# Mutating a minibinder against a Rieske domain

A tyrosine sits in a surface loop of the Rieske domain-containing protein from Thioflexithrix psekupsensis, offering a binder both a ring to lean against and a hydroxyl for hydrogen bonding. This protein is our target, and our binder is a 92-residue miniprotein. Every structure and outcome here is computed, with no affinity measurement behind it.

Target sequence: MTQLDTDWLPLAELYQIPEQGCLFILVNDDLLLVGREGENVHCFEAKCPHLGYSLELGQVNGDSITCPFHKYRFSLKDGHCRNAICDNLTRYEVKIENQHAFVKFNR

Starting binder: SRKREIREVINKIKKVKVSQYVTRQQKEYNKEYIKEYGKMIKEIKDKDSKLYKETVKDRKELKKFLKKLSKKEVRVDKELEELLKELIKLLN

Modelled complex:
């Protein structure tokens, strides 16, 4: 990789991103979960920070997702854990250009 | 139309492939941690400690979930196989 600071990768077209629940997208072998409120797109690593369980295996309920292991629940809006003292989901920077969402993959 | 049916099957295949990848990776994670926690349980001397009790509990849950992942893998592998057959049929 020749640009460590500014790699923007295609994520999804805006209309594909649900306002209820989330869309799971595999980008460079990392699973991401993506949601939106209107034109505001939120992207997180689809991995529970407790033991690293995949959230694709979890339960989505409206604006939250519950890890199948130990049942930690995270907001799909801000990635915060709602029902325990637990780290938040890793958040990724997103930009929107011409109705397409892009994710900034390195930090 | 046939073109629309092909696109729909391809989209389903993409989604199922994500599920297949995740399931297989999580199975390997669980197997690795079941092994490591087994070693920890043999080495912990104080069986009334919080560490011992939590390690035993987590290992039991990893084993339980591994069984669920194995069942899911069978279902996902079969679903992918059926979708690939459907795609081939539509392309002929």

That tyrosine is the target's Y53. Nearby are the loop residues L51, S54, P68, F69 and H70, with E56 and L57 in a helix and L26 in a strand. The binder meets them with two helices. Each variant is built on the best design so far, the incumbent, and compared with it. Mutations always refer to the binder.

## L62I + F65M

Does L62I + F65M weaken or strengthen the predicted grip? Neither: it is essentially unchanged, and the incumbent stays.

In helix 2, isoleucine touches the target's F69 as leucine did. Methionine keeps phenylalanine's contacts with the target's Y53 and P68 and adds F69, while binder V18 reaches target L26. These hydrophobic replacements seem tolerated together, but the extra contacts bring no advantage.

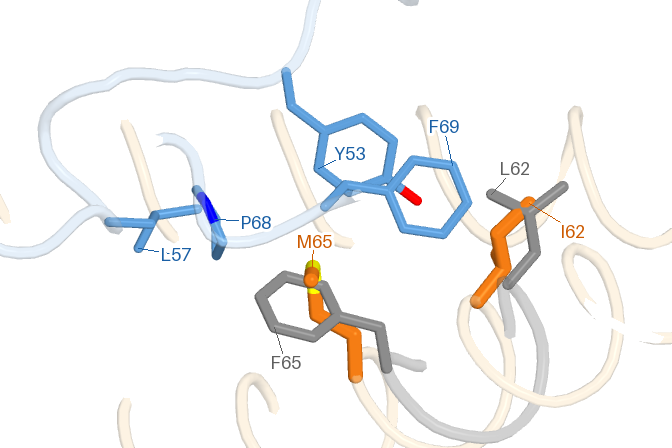
L62I + F65M beside target Y53, L57, P68 and F69, with old side chains gray, new ones orange and target residues blue. In every panel, a dashed line is a polar contact in that particular model; the text counts only contacts that most of the models share.

## D58F + F65L

Does D58F + F65L gain or lose predicted affinity? It loses a great deal and is discarded.

The variant has no reliable placement on the target, so we can reason only from the old contacts. In helix 2, D58 hydrogen-bonds to the target's H70, which phenylalanine cannot do, and F65 rests against the target's Y53 and P68. Losing the hydrogen bond may matter, but the pair does not separate the two effects.

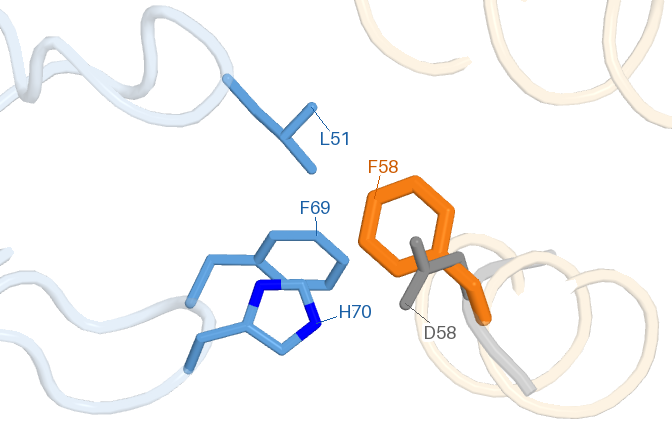
D58F, laid onto the earlier design's pose, near target L51, F69 and H70.

## V22Y + E61T

Is V22Y + E61T a good idea or a bad one? A bad one: predicted binding drops sharply, and we leave it behind.

V22, in helix 1, nestles against the target's E56 and L57, where tyrosine may be too large. In helix 2, threonine may be too short to reach the target's F69 as E61 does. With no trustworthy pose, both remain guesses.

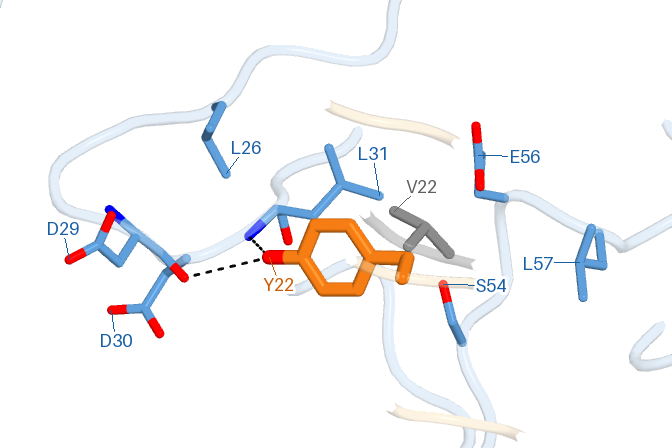
V22Y among target L26, D29, L31, E56 and L57.

## Q26H + L69D

Is the modelled complex favored or disfavored by Q26H + L69D? Strongly disfavored, so the incumbent stands.

In helix 1, Q26 lies against the target's Y53 and L57 and hydrogen-bonds to the backbone of S54. Histidine may not reproduce that reach. In helix 2, aspartate puts a charge where L69 met the target's hydrophobic L57. Either could explain why no convincing complex emerges.

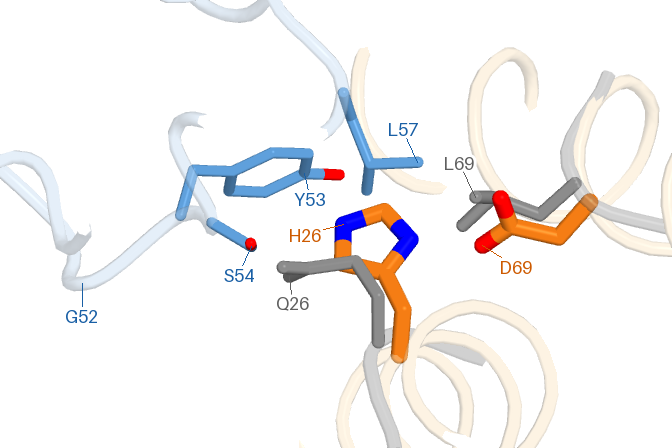
Q26H + L69D, laid onto the earlier design's pose, near target Y53, S54 and L57.

## Q26E + Y29E

Does Q26E + Y29E compromise predicted recognition? Yes, severely, and the pair is dropped.

Glutamate resembles Q26 in shape but cannot donate a hydrogen bond, which may cost the link to the target's S54 backbone. Y29, a turn along helix 1, touches the target's Y53 and hydrogen-bonds to the L51 backbone. Two new negative charges may suit this patch poorly, though the pose is too uncertain to tell.

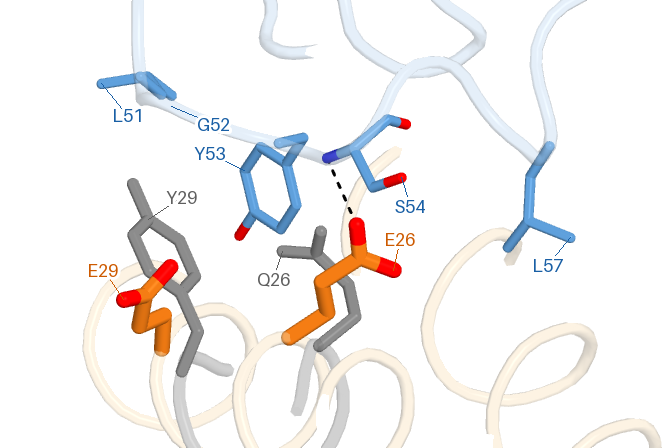
Q26E + Y29E near target L51, Y53, S54 and L57.

## Y21W + Y29D

Would Y21W + Y29D be worth keeping? No, predicted binding declines steeply.

In helix 1, tryptophan enlarges the ring that meets the target's L26. Aspartate replaces the ring beside the target's Y53 with a short, charged group unlikely to reach L51. No dependable pose results, and this variant alone cannot assign the blame.

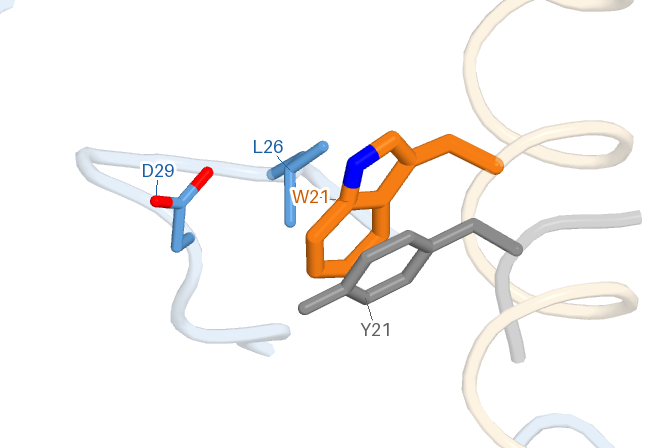
Y21W near target L26 and D29.

## L62F

Does L62F weaken or strengthen the predicted grip? It weakens it, so leucine stays.

Phenylalanine retains the contact with the target's F69 and adds L51, which binder Y33 now touches too. The contacts do not explain the loss. Perhaps the ring fits less comfortably than an aliphatic side chain.

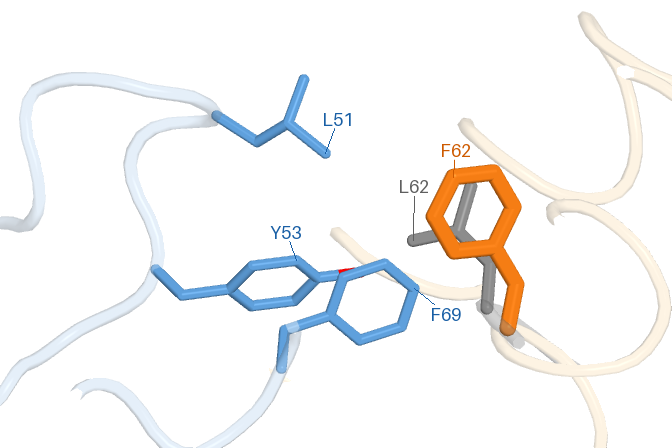
L62F beside target L51, Y53 and F69.

## T23V + N30D

Does T23V + N30D gain or lose predicted affinity? It gains, and becomes the incumbent.

Both positions are in helix 1. Valine only grazes the target's L57, as threonine did. Aspartate keeps asparagine's packing and hydrogen bond with the target's Y53, while binder F65 loses touch with that ring. A carboxylate may accept the tyrosine's hydrogen bond more strongly, but neither mutation can be credited alone.

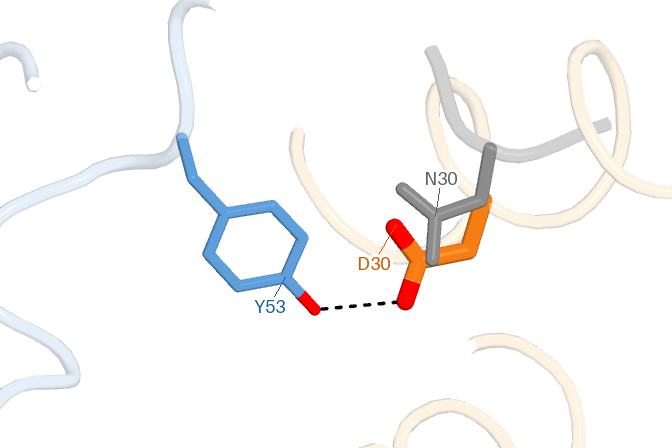
N30D beside target Y53.

## F65L

Is F65L by itself a good idea or a bad one? A good one: predicted affinity rises, and we carry it forward.

The incumbent's F65 touches the target's P68 and F69. Leucine keeps both and restores contact with Y53, suggesting that it fits better between these rings. This also points to D58F as the likelier problem in the earlier pair, although the background has changed.

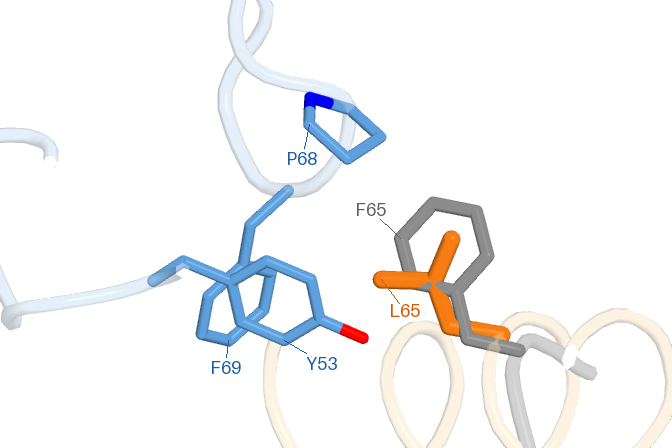
F65L among target Y53, P68 and F69.

## L65I

Is the modelled complex favored or disfavored by L65I? Disfavored, and leucine remains.

Isoleucine holds on to the target's F69 but loses Y53 and P68. A new hydrogen bond from binder N11 to target Q16 does not make up the difference. The isomers are equal in size, so branching nearer the backbone probably leaves isoleucine the wrong shape.

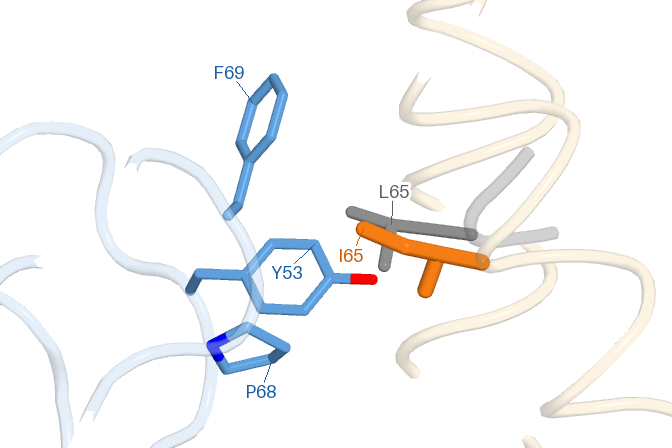
L65I near target Y53, P68 and F69.

## K15R

Does K15R compromise predicted recognition? No, it is about the same, and the incumbent stays.

In helix 1, lysine just brushes the target's L23, while arginine settles against it. The charge is conserved, and this peripheral contact seems to count for little.

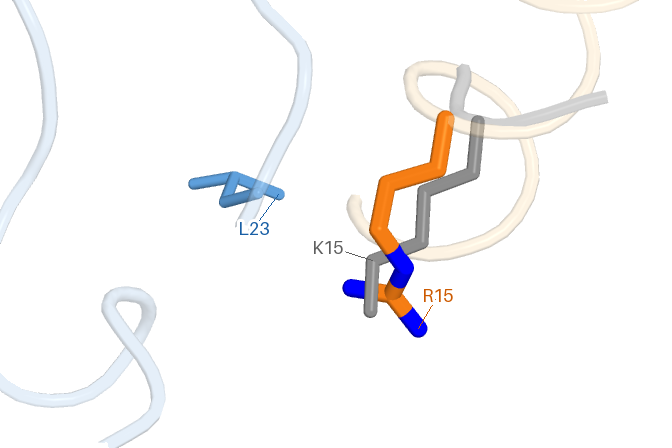
K15R beside target L23.

## Y29K

Would Y29K be worth keeping? Not especially: predicted binding hardly changes, and it is not adopted.

Lysine gives up the contact with the target's Y53 and the hydrogen bond to the L51 backbone, only skimming G52. Binder Y33 takes over the bond to L51, which may compensate. Tyrosine is therefore dispensable here, so the earlier acidic variants probably suffered from more than its absence.

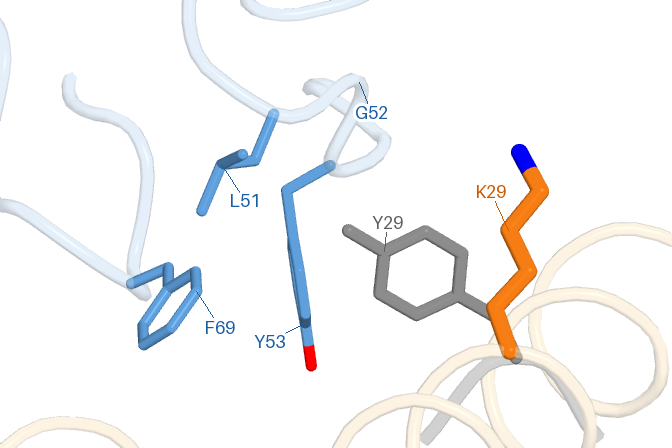
Y29K near target L51, G52, Y53 and F69.

## Q26Y + L65Y

Does Q26Y + L65Y weaken or strengthen the predicted grip? It weakens it greatly and is rejected.

Q26 and L65 both adjoin the target's Y53, and Q26 supplies the hydrogen bond to S54. Two added rings may crowd this region, but there is no credible pose to confirm it.

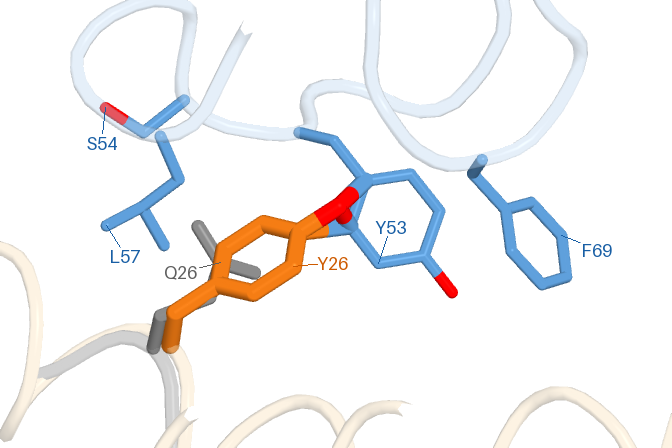
Q26Y near target Y53, S54, L57 and F69.

## Q26W + D58I

Does Q26W + D58I gain or lose predicted affinity? It loses heavily, leaving the incumbent in place.

Bulky tryptophan replaces the amide bonded to the target's S54 backbone. Isoleucine replaces an aspartate that touches the target's F69 and hydrogen-bonds to H70. Disturbing a polar anchor on each helix could explain why the variant finds no clear position.

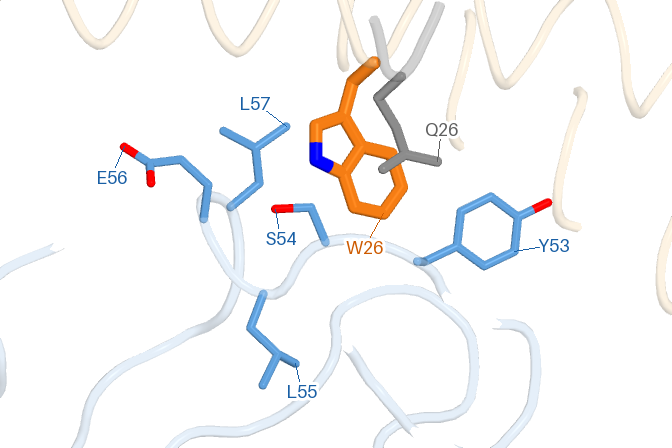
Q26W near target Y53, S54, E56 and L57.

## Q26E + L62S

Is Q26E + L62S a good idea or a bad one? A bad one: predicted binding falls a long way, and we discard it.

Glutamate again removes the donor facing the target's S54, while small, polar serine offers F69 little of leucine's hydrophobic surface. The placement is unreliable, and either change could be responsible.

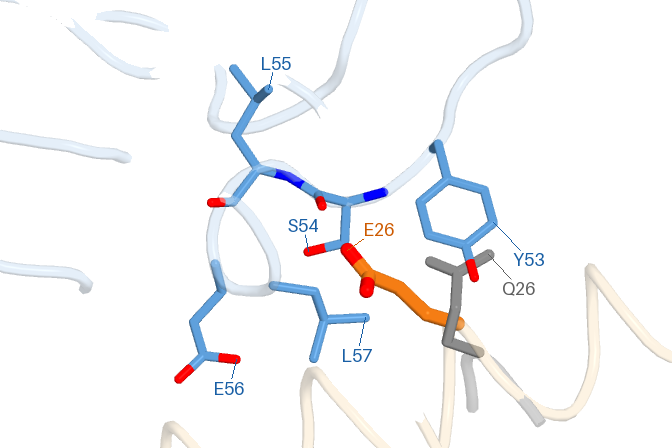
Q26E, laid onto the earlier design's pose, near target Y53, S54, E56 and L57.

## Y29F + E61Q

Is the modelled complex favored or disfavored by Y29F + E61Q? Neither, so the incumbent stays.

Phenylalanine remains against the target's Y53 but lacks the hydroxyl that bonded to L51. Glutamine keeps the contact with the target's F69 and gains a hydrogen bond to the P68 backbone. The changes may offset each other, or both may matter little.

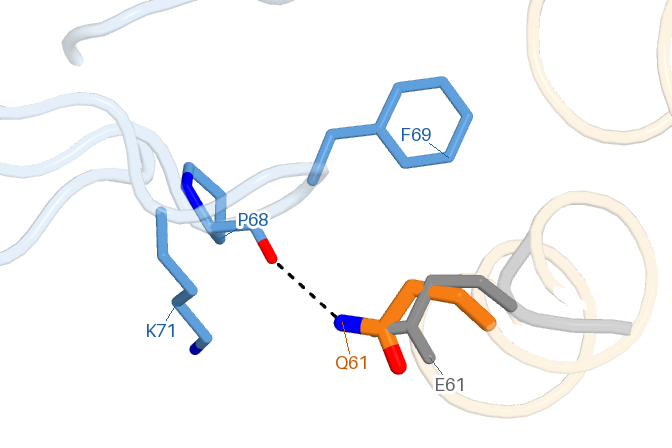
E61Q beside target P68, F69 and K71.

## Q26V + L65Y

Does Q26V + L65Y compromise predicted recognition? Yes, badly, and it is set aside.

Valine cannot make the side-chain hydrogen bond to the target's S54, and tyrosine may fit poorly among Y53, P68 and F69. Again no firm pose appears. Large and small replacements for Q26 have now fared alike, though always alongside another mutation.

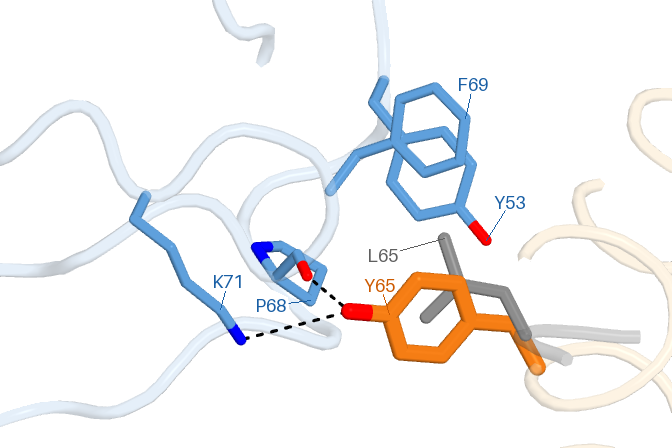
L65Y near target Y53, P68, F69 and K71.

## K14Q + Y21W

Would K14Q + Y21W be worth keeping? Yes, predicted binding improves, giving a new incumbent.

In helix 1, K14 had no lasting target contact, and glutamine lightly brushes the target's Q16. Tryptophan meets the target's L26 as tyrosine did, perhaps covering it more fully. The credit belongs to the pair. Since tryptophan is accommodated here, Y29D becomes the likelier cause of the earlier loss.

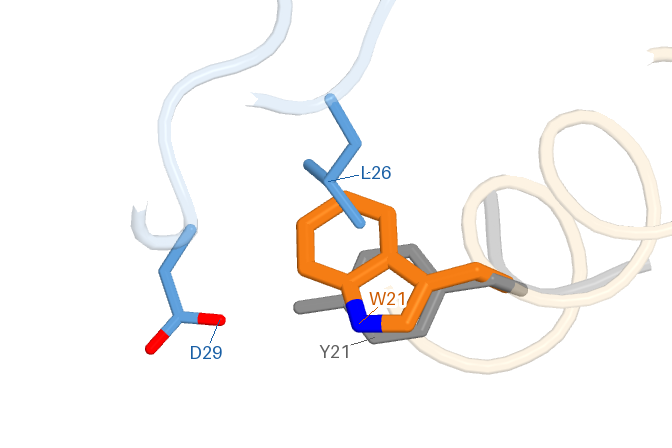
Y21W beside target L26 and D29.

## I44L

Does I44L weaken or strengthen the predicted grip? Neither, and isoleucine stays.

This position lies in a binder loop, where neither residue makes sustained contact with the target. A conservative swap away from the interface plausibly has little to alter.

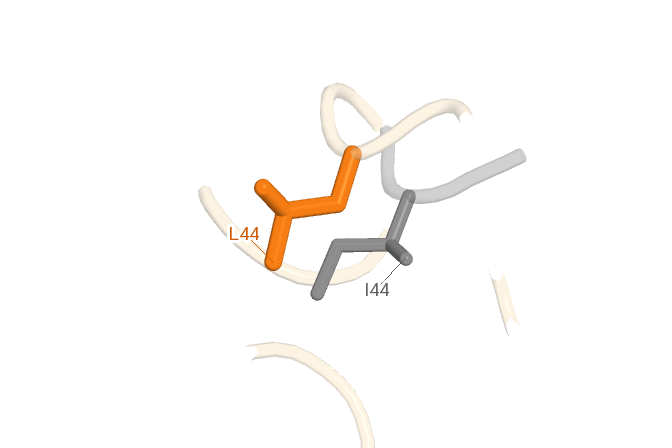
I44L, with no target residue close enough to be drawn.

## The resulting design

The best design carries K14Q + Y21W + T23V + N30D + F65L. Its predicted binding is far better than that of the start, and its interface is modelled with confidence.

Final binder: SRKREIREVINKIQKVKVSQWVVRQQKEYDKEYIKEYGKMIKEIKDKDSKLYKETVKDRKELKKLLKKLSKKEVRVDKELEELLKELIKLLN

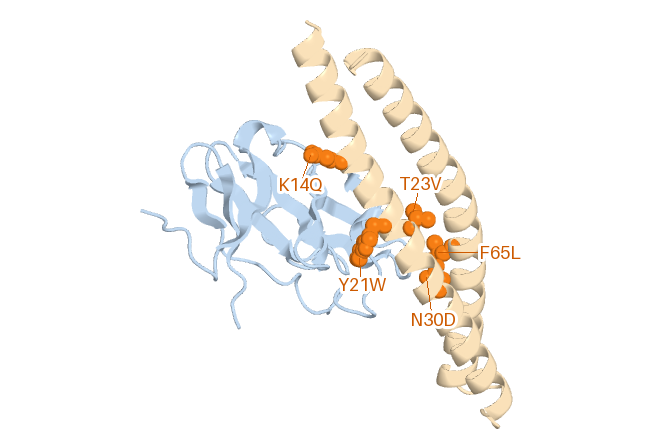
The whole final complex, with the target pale blue, the binder pale orange and side chains that differ from the start as orange spheres.

## What does this target want?

The predictions favor a binder that surrounds the target's Y53. From helix 1, Q26 lies against the ring and bonds to the S54 backbone, D30 hydrogen-bonds to the tyrosine, and Y29 adds packing. From helix 2, L65 bridges the target's Y53, P68 and F69, with leucine preferred over phenylalanine or isoleucine.

Around this center, the favored design uses a large aromatic at binder position 21 against the target's L26, and compact V22 against L31, E56 and L57. Aliphatic L62 and L69 cover the target's F69 and L57 respectively, and position 61 meets F69 with glutamate or glutamine. Binder D58 hydrogen-bonds to target H70, while S19 and K72 engage target E56 through a hydrogen bond and a salt bridge.

The clearest things to avoid are phenylalanine at binder position 62 and isoleucine at 65, each tested alone. Paired mutations also warn, less specifically, against replacing Q26, making 58 hydrophobic, putting acids at 29 or 69, serine at 62, or tyrosine at 22 or 65. Overall, the predictions favor preserved polar anchors and well-fitting hydrophobic side chains over simply adding contacts.